The starting design was an antibody Fv modelled against the small subunit of acetolactate synthase 2 from Gammaproteobacteria. No experiments were involved: the structures and all effects on binding were computed.

Target: MKHQLSIVANNRSAVLERILRVVRHRGFELTAMSMPQVSGSQIQLALSVCGEYPITQLNKQLDKLIDVTDVTVQKAHQDALNAGRAAV

Starting design: VH: EVQLVESGGVLVKPGGSLKLSCAASGFTLSYHSMSWVRQTPEKRLEWVATISNGGKATYYTDDVKGRFTVSRDNARNNLFLQMSHLRSEDTGIYYCSRSGVYKELEFWGRGTTLTVSS VL: DIQMTQSPTSLSVSVGETVTITCRISENVGINLAWYQQKEGKSPQLLVYAASNLADGVPSRFSGSGSGTQYSLKINSLQSEDFGNYYCQHASISSRTFGGGTKVEIK

The predicted pose of the binder on its target:
């Protein structure tokens, strides 16, 4: 299943590495990444991930990171993915 | 389906206080940043406040800082806007909205109307 | 402070015409740019996010483009249901700003 995430985090050394480590550790494959905005104190990340585990587990672990201030999850668009398919 | 229902808008005198509510259903509120946006009688849209998914961060437009407080009760899927020292310029339709990945306002409620007048 | 200039303020057009609405931002703040449509008596609805991505259910006659400080919404072959108000909206990490709006009305 594919998911899109928005993450806002403090712009501290190694914050991106810590975020991506959590993504990998929770069994998700990163399929796309962008950084729509960077300021001197914070970064915005947009991540596309896919995996078999519930996205809620990834979201909870990202929320625990001290430098992460916002995690927003967007569902994949069902109609574009699977006209007539069983639940994925 | 995603639904957002605002309530609490009434006629209030200048200097008064009021708390707006937004009831969310069809999604888990704690996974989303949420915003309040108002529409003036002149049809201008004005962002009011945003609160992060867990409430760690709040942001306000300058002219409401110190007067408005956004909050959330994730266990009950509710979003709130506490307002004080209301001015006639606060008159408008108040919408709550769910933010998407690029901070777009994906879903908007029906709105609740606040009138601040003598 | 981010300033947004949305133009034109209004358009008087016929069904079938192509409409372009422009939004200029005072500084380059990334791709967090969205377009909304509001029909009379209704709440705003998302049309475009991240400058060029159509929201679910939005007809393909709508398109968004642009980058940096200038963005456009285009309506090809405008239909009668497309009359209404259009707003651009930019978002930074800490703030959101709307354009002044564009009223699209029947000629």
């Amino acid at each position: 299943m594919k998911h899109q995430l928005s993450i806002v985090a403090n712009n501290r050394s190694a914050v991106l590495e810590r975020i991506l480590r959590v993504v990998r550790h929770r069994g998700f494959e990163l399929t796309a990444m962008s950084m729509p905005q960077v300021s001197g104190s914070q970064i915005q990340l947009a991540l596309s991930v896919c995996g078999e585990y519930p996205i809620t587990q990834l979201n909870k672990q990202l929320d625990k990171l001290i430098d992460v201030t916002d995690v927003t999850v967007q569902k994949a668009h069902q109609d574009a993915l699977n006209a007539g398919r069983a639940a994925v | 389906e995603v639904q957002l229902v605002e309530s609490g808008g009434v006629l209030v005198k200048p200097g008064g206080s009021l708390k707006l509510s937004c009831a969310a259903s069809g999604f888990t509120l704690s996974y989303h940043s949420m915003s309040w946006v108002r529409q003036t009688p002149e049809k201008r849209l004005e962002w009011v406040a945003t609160i992060s998914n867990g409430g760690k961060a709040t942001y306000y437009t300058d002219d409401v800082k110190g007067r408005f407080t956004v909050s959330r009760d994730n266990a009950r899927n509710n979003l709130f806007l506490q307002m004080s020292h209301l001015r006639s310029e606060d008159t408008g339709i108040y919408y709550c909205s769910r933010s998407g990945v690029y901070k777009e306002l994906e879903f908007w409620g029906r709105g609740t109307t606040l009138t601040v007048s003598s | 402070d981010i300033q947004m200039t949305q133009s034109p303020t209004s358009l008087s057009v016929s069904v079938g015409e192509t409409v372009t609405i422009t939004c200029r931002i005072s500084e380059n703040v990334g791709i967090n740019l969205a377009w909304y449509q509001q029909k009379e008596g209704k709440s705003p609805q998302l049309l475009v996010y991240a400058a060029s991505n159509l929201a679910d259910g939005v007809p393909s006659r709508f398109s968004g483009s642009g980058s940096g400080t200038q963005y456009s919404l285009k309506i090809n072959s405008l239909q009668s249901e497309d009359f209404g108000n259009y707003y651009c909206q930019h978002a930074s990490i800490s703030s959101r700003t709307f354009g002044g709006g564009t009223k699209v009305e029947i000629k």

With each chain numbered sequentially, the Fv sat across the target's strands and a neighboring helix. Heavy Y31 lay against target T56 and N59 in the helix and paired its backbone with target V73. CDR-H2 hydrogen-bonded to target D63 and the backbone from V68 to V71, while heavy V101 in CDR-H3 rested on the strands around target S6. Light N32 and I93 met target Q44 and its surroundings, and light D56 reached target H77. Each mutant was built on the incumbent, the best design up to that point, and compared with it.

Light D56T was predicted to be harmless, and the incumbent stayed. The aspartate had hydrogen-bonded to target H77, whereas threonine bonded to target N82. One polar contact near the target's C-terminus apparently served as well as another.

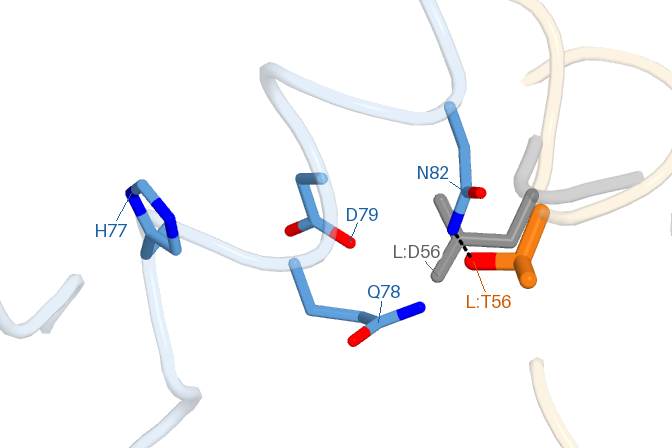
Light D56T is shown near target H77 and N82, with the old side chain gray, the new one orange and the target's residues blue. Throughout, dashed lines are the polar contacts of just the one model drawn; some don't hold up in repeat predictions, and the text doesn't count them.

Heavy Y31K was computed to be strongly unfavorable and was dropped. The tyrosine had covered target T56 and N59, but the lysine mutant could not be placed reliably. Its contacts were therefore unknown, though a flexible, charged chain was probably a poor substitute for a ring against the helix.

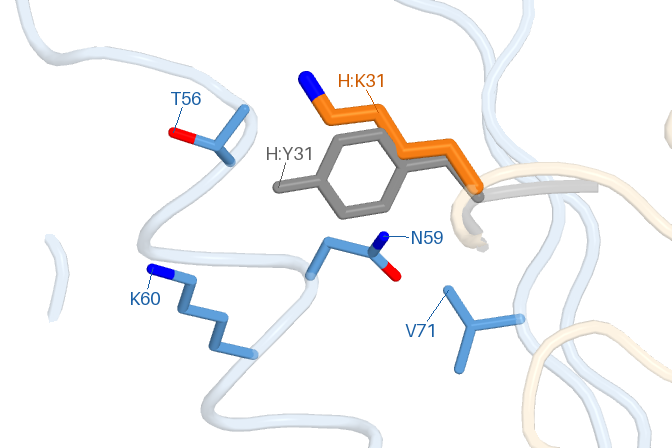
Heavy Y31K, laid onto the earlier design's pose, is shown with target T56, N59, K60 and V71.

For heavy K103T, the prediction was harmful. Lysine had lain along target Q44, which the shorter threonine only grazed, and light I31 lost touch with target P36. The position seemed to need reach, so lysine stayed.

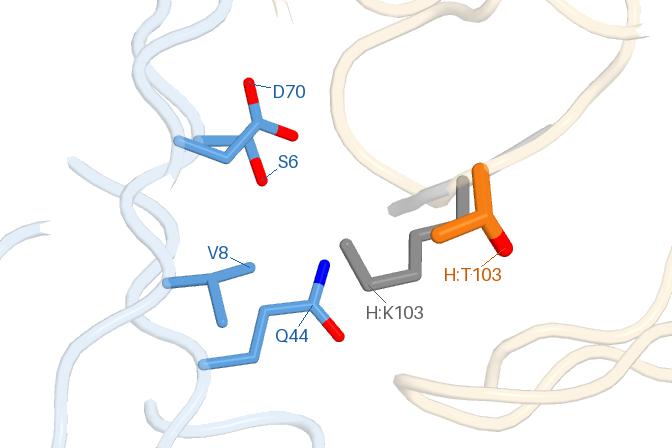
Heavy K103T is shown with target S6, V8, Q44 and D70.

Heavy T28I, S52T and G54K together were predicted to be helpful, and this mutant became the incumbent. Heavy position 28 made no lasting contact before or after, and heavy T52 kept the serine's contacts with target T69 and D70. Heavy K54 placed a positive side chain against the acidic target D63, where glycine had offered nothing. Heavy V101 also gained backbone hydrogen bonds to target Q44 and Q74, while heavy S33 lost its bond to target T72. The lysine was a plausible contributor, but no swap could be credited alone.

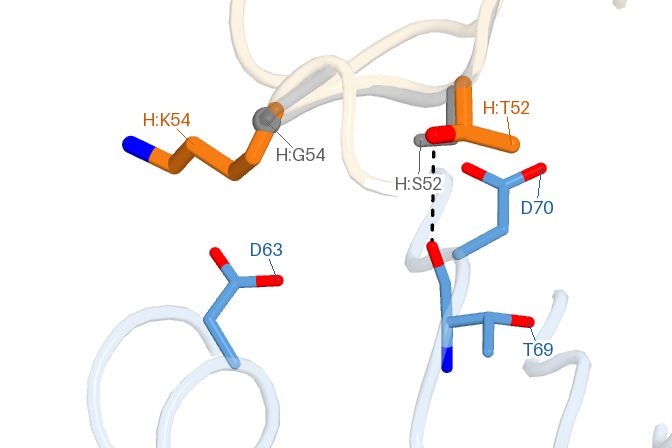
Heavy S52T and G54K are shown with target D63, T69 and D70.

The combination of heavy F27L, I28F and S33L was predicted to be very harmful and was discarded. Of the original residues, only heavy S33 had been in even light contact, with target D70 and T72. The mutant had no dependable binding pose. Crowding by leucine at heavy 33 or a reshaped CDR-H1 could have been responsible.

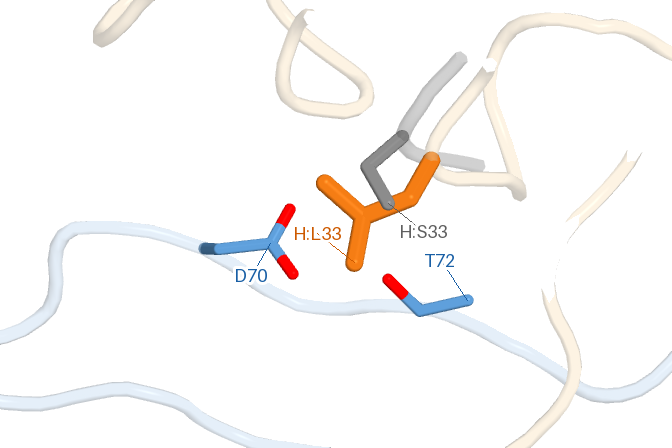
Heavy S33L is shown beside target D70 and T72.

Heavy Y31F came out as harmless in the prediction and was not adopted. Phenylalanine kept the contacts with target T56, N59 and V73, including the backbone pairing, and added target I55. Heavy V101 lost its bond to target Q74 at no evident net cost. Set beside the lysine mutant, this suggested that the ring mattered and the hydroxyl was dispensable.

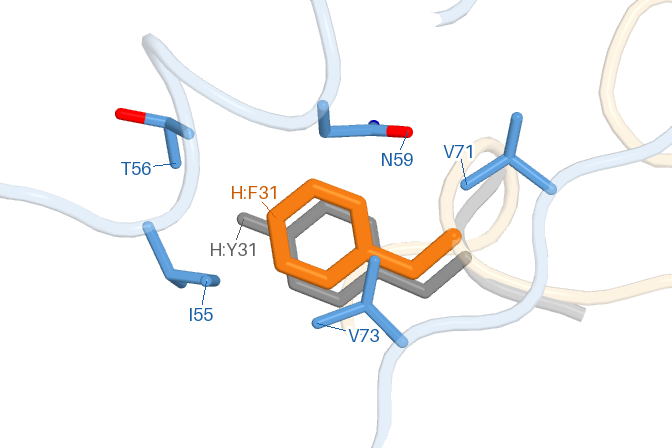
Heavy Y31F is shown with target I55, T56, N59, V71 and V73.

Heavy V101N was computed to be unfavorable, so valine remained. Asparagine kept the backbone hydrogen bonds to target S6 and Q44 but gave up the valine's contacts with target Q4, L5, A46 and Q74. A polar amide probably fitted this patch of sheet less well than a compact, branched hydrocarbon.

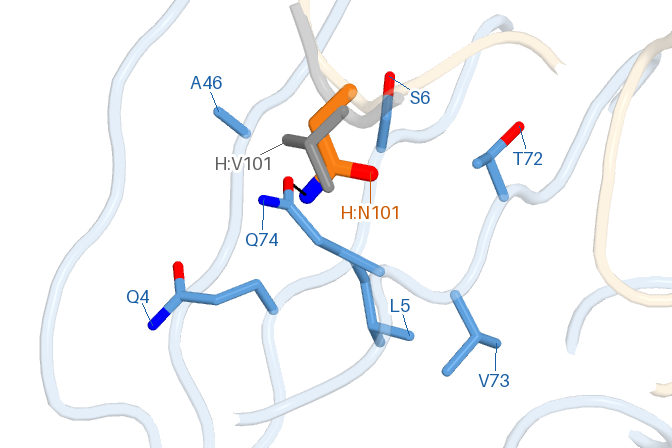
Heavy V101N is shown with target Q4, L5, S6, A46 and Q74.

The swap heavy K54Y was predicted to be harmful and was not kept. Tyrosine still lay against target D63 and added a hydrogen bond to target N59, as did heavy S30 and N53. However, heavy N53 lost its bond to target D63, and light D56 its bond to target H77. The new bonds apparently did not make up for those losses and the removal of a positive charge beside the aspartate.

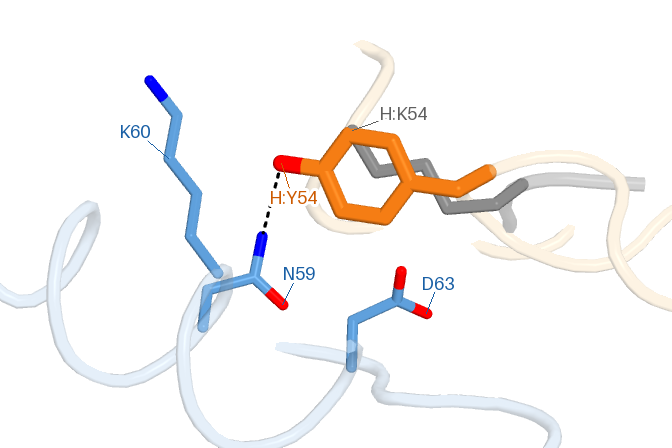
Heavy K54Y is shown with target N59, K60 and D63.

With heavy S33G, the predicted effect was harmless, leaving the incumbent in place. Serine and glycine both merely brushed target D70 and T72, so the hydroxyl seemed to contribute little.

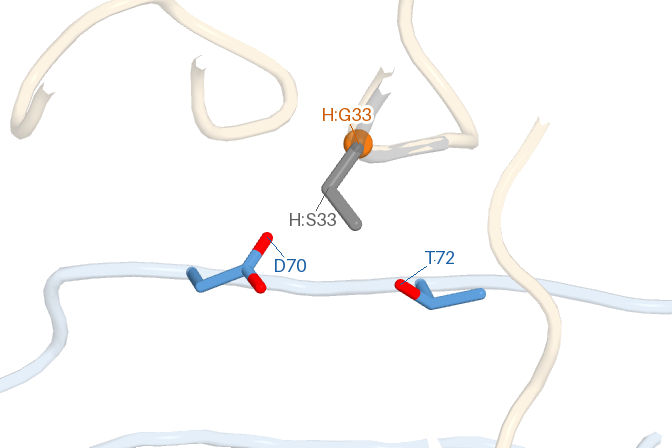
Heavy S33G is shown beside target D70 and T72.

Light I93F was computed to be favorable and was carried forward. Phenylalanine retained the isoleucine's contact with target V8, Q37 and Q42 to Q44, and extended it to V38 and S39 in the target's loop. Light 93 and light V29 lost their backbone hydrogen bonds to target Q37, while heavy K54 formed a salt bridge with target D63. The ring's broader coverage likely outweighed the lost bonds.

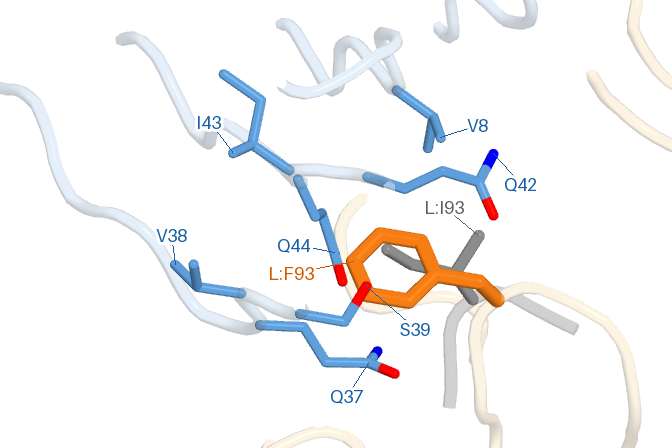
Light I93F is shown with target V8, Q37, V38, S39, Q42, I43 and Q44.

Heavy V101F was predicted to be harmful and was set aside. The ring touched the same target residues as valine, plus A46, but the backbone bond to target Q74 disappeared. Heavy Y102 left target A46, heavy K103 traded its packing against target Q44 for hydrogen bonds, and the heavy K54 salt bridge was lost. The extra bulk seemed to displace its neighbors. Together with the asparagine result, this pointed to a site suited to a small nonpolar residue.

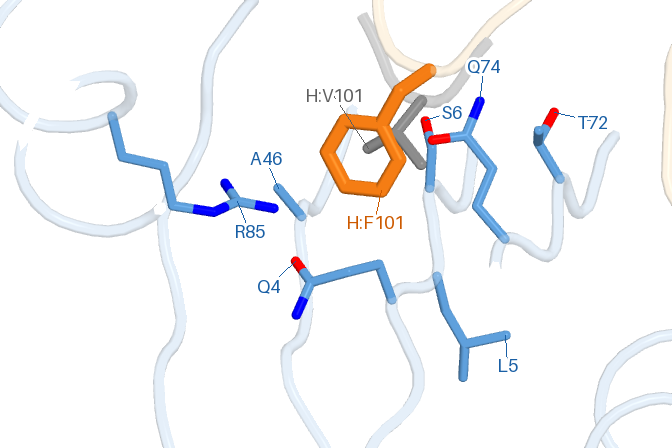
Heavy V101F is shown with target Q4, L5, S6, A46 and Q74.

A mutant combining heavy Y102F, light N53R and light F93I was computed to be unfavorable, and none of its swaps was retained. Heavy F102 met target P36 and A46 as tyrosine had, and light 53 stayed clear of the target. Light I93 regained its backbone bond to target Q37 but released V38 and S39, and the heavy K54 salt bridge vanished. Undoing the earlier gain at light 93 was the simplest explanation, though the other swaps could have contributed.

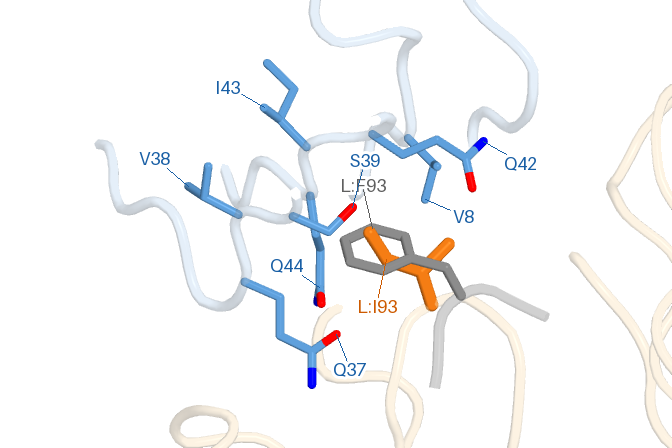
Light F93I is shown with target V8, Q37, V38, S39 and Q42 to Q44.

Heavy K54H was predicted to be harmful, and lysine was kept. Histidine touched target D63 but replaced the salt bridge with a hydrogen bond, and heavy T52 no longer rested against target T69. Since tyrosine had also fallen short, a flexible, positively charged side chain appeared to suit this spot better than a largely neutral ring.

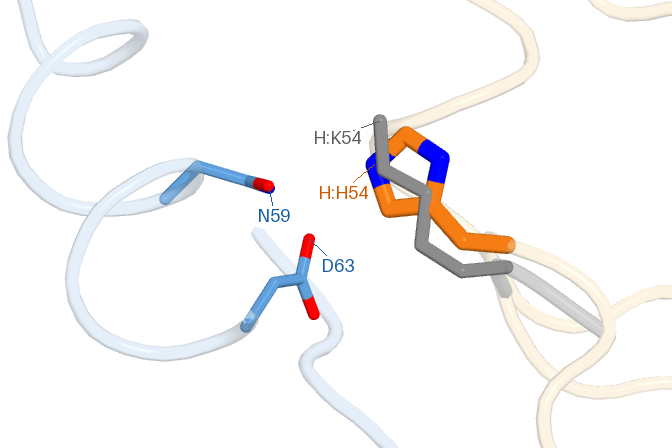
Heavy K54H is shown with target N59 and D63.

The computed effect of heavy E106D was favorable, making this mutant the incumbent. Both acids hydrogen-bonded to target Q74, so the contacts did not explain the gain. The shorter side chain may have made the bond at less cost in flexibility.

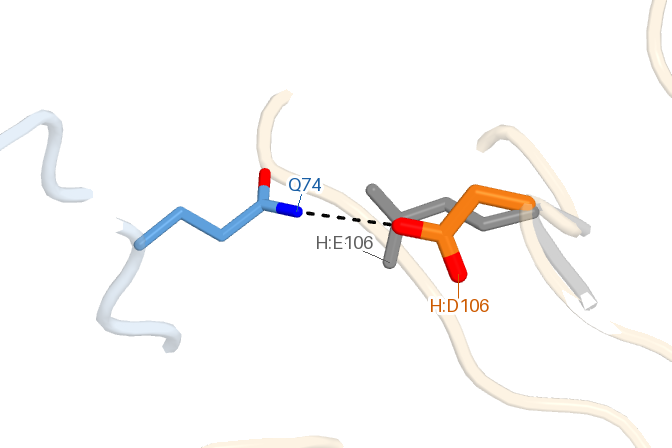
Heavy E106D is shown with target Q74.

Light N32S was predicted to be harmful and went no further. Asparagine had leaned on target Q37 and hydrogen-bonded to target Q44, whereas serine hardly reached either. New bonds from heavy K103 and light V29 to those glutamines did not compensate, suggesting that the amide's length mattered.

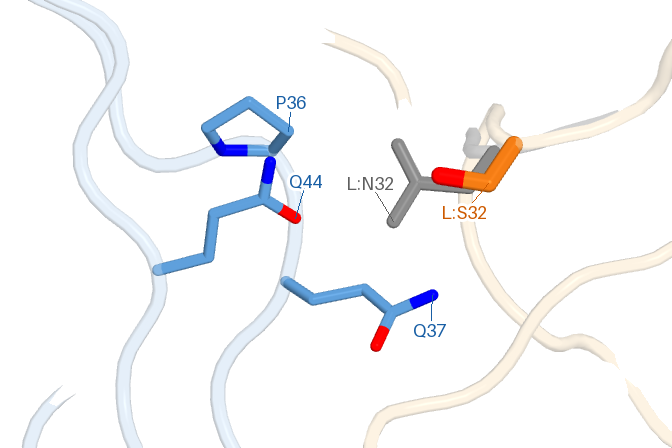
Light N32S is shown with target P36, Q37 and Q44.

Heavy S33R was computed to be highly unfavorable and was rejected. Where serine had scarcely made contact, arginine formed a salt bridge with target D70 and a hydrogen bond to target T72. Yet light N32 and A91 lost their contacts with target Q37. The long side chain may have shifted the Fv, or competed with heavy K103, which already paired with target D70. An attractive new charge pair was no guarantee of a better interface.

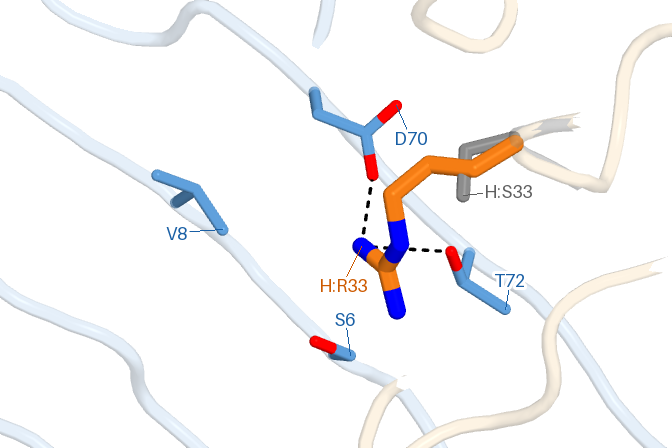
Heavy S33R is shown with target S6, V8, D70 and T72.

Light D56W was predicted to be harmless, and the incumbent was unchanged. Tryptophan exchanged the hydrogen bond to target H77 for contact with target L81 and R85. With aspartate, threonine and tryptophan performing alike, this position seemed to carry little weight.

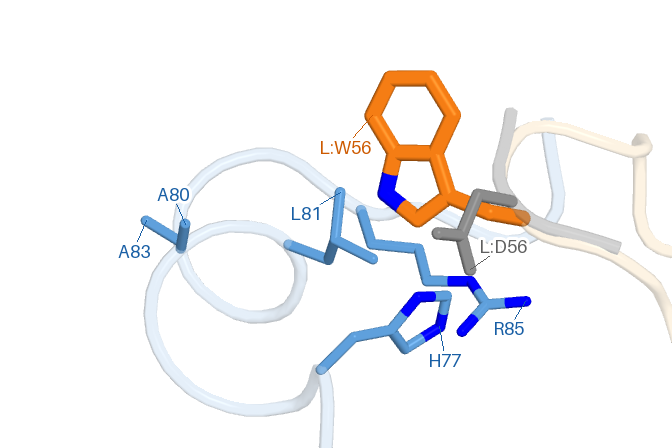
Light D56W is shown with target H77, L81 and R85.

Together, heavy Y31F, heavy S33I and light G30D were predicted to be severely harmful and were not adopted. Heavy F31 kept the tyrosine's contacts and added target T56, heavy I33 pressed against target D70, and light D30 hydrogen-bonded to target Q37, which glycine had only skimmed. Heavy T52 lost its bond to the backbone of target T69, and light N32 and A91 again lost target Q37. Heavy Y31F had been tolerated alone in an earlier incumbent, so suspicion fell on the other swaps. Bulk at heavy 33 fitted the previous results there, but light G30D could not be excluded.

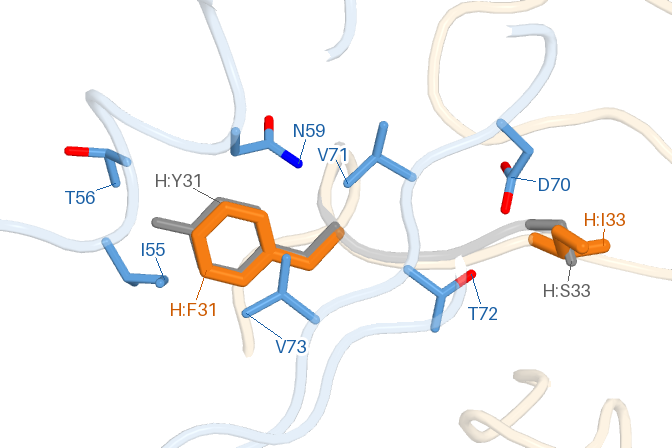
Heavy Y31F and S33I are shown with target I55, T56, N59, D70, T72 and V73.

The best design overall carried heavy T28I, S52T, G54K and E106D with light I93F. It was predicted to bind far better than the start, with a confidently modelled interface.

Final design: VH: EVQLVESGGVLVKPGGSLKLSCAASGFILSYHSMSWVRQTPEKRLEWVATITNKGKATYYTDDVKGRFTVSRDNARNNLFLQMSHLRSEDTGIYYCSRSGVYKELDFWGRGTTLTVSS VL: DIQMTQSPTSLSVSVGETVTITCRISENVGINLAWYQQKEGKSPQLLVYAASNLADGVPSRFSGSGSGTQYSLKINSLQSEDFGNYYCQHASFSSRTFGGGTKVEIK

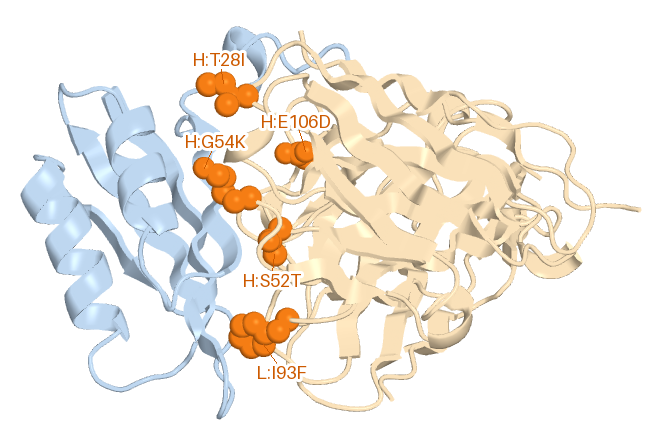
The whole final complex is shown with the target pale blue, the binder pale orange and the side chains that differ from the start as orange spheres.

The predictions favored an aromatic ring at heavy 31 against the target's helix and V73, and another at light 93 spanning the target's Q37 to S39 loop and the adjoining strand. Between them, they favored a compact nonpolar valine at heavy 101, its backbone bonded to the target's sheet. The preferred polar residues were lysine at heavy 54 for target D63, lysine at heavy 103 for target Q44 and D70, asparagine at light 32 for target Q37 and Q44, and aspartate at heavy 106 for target Q74. Heavy N53 and K56 also bonded to the target's backbone but were never varied, while light 56 was permissive.

The computed results argued against lysine at heavy 31, rings at heavy 54, asparagine or phenylalanine at heavy 101, and shortening heavy 103 or light 32. They also favored keeping heavy 33 as small as serine or glycine: every mutant with a larger residue there fared far worse, although only arginine was tested alone.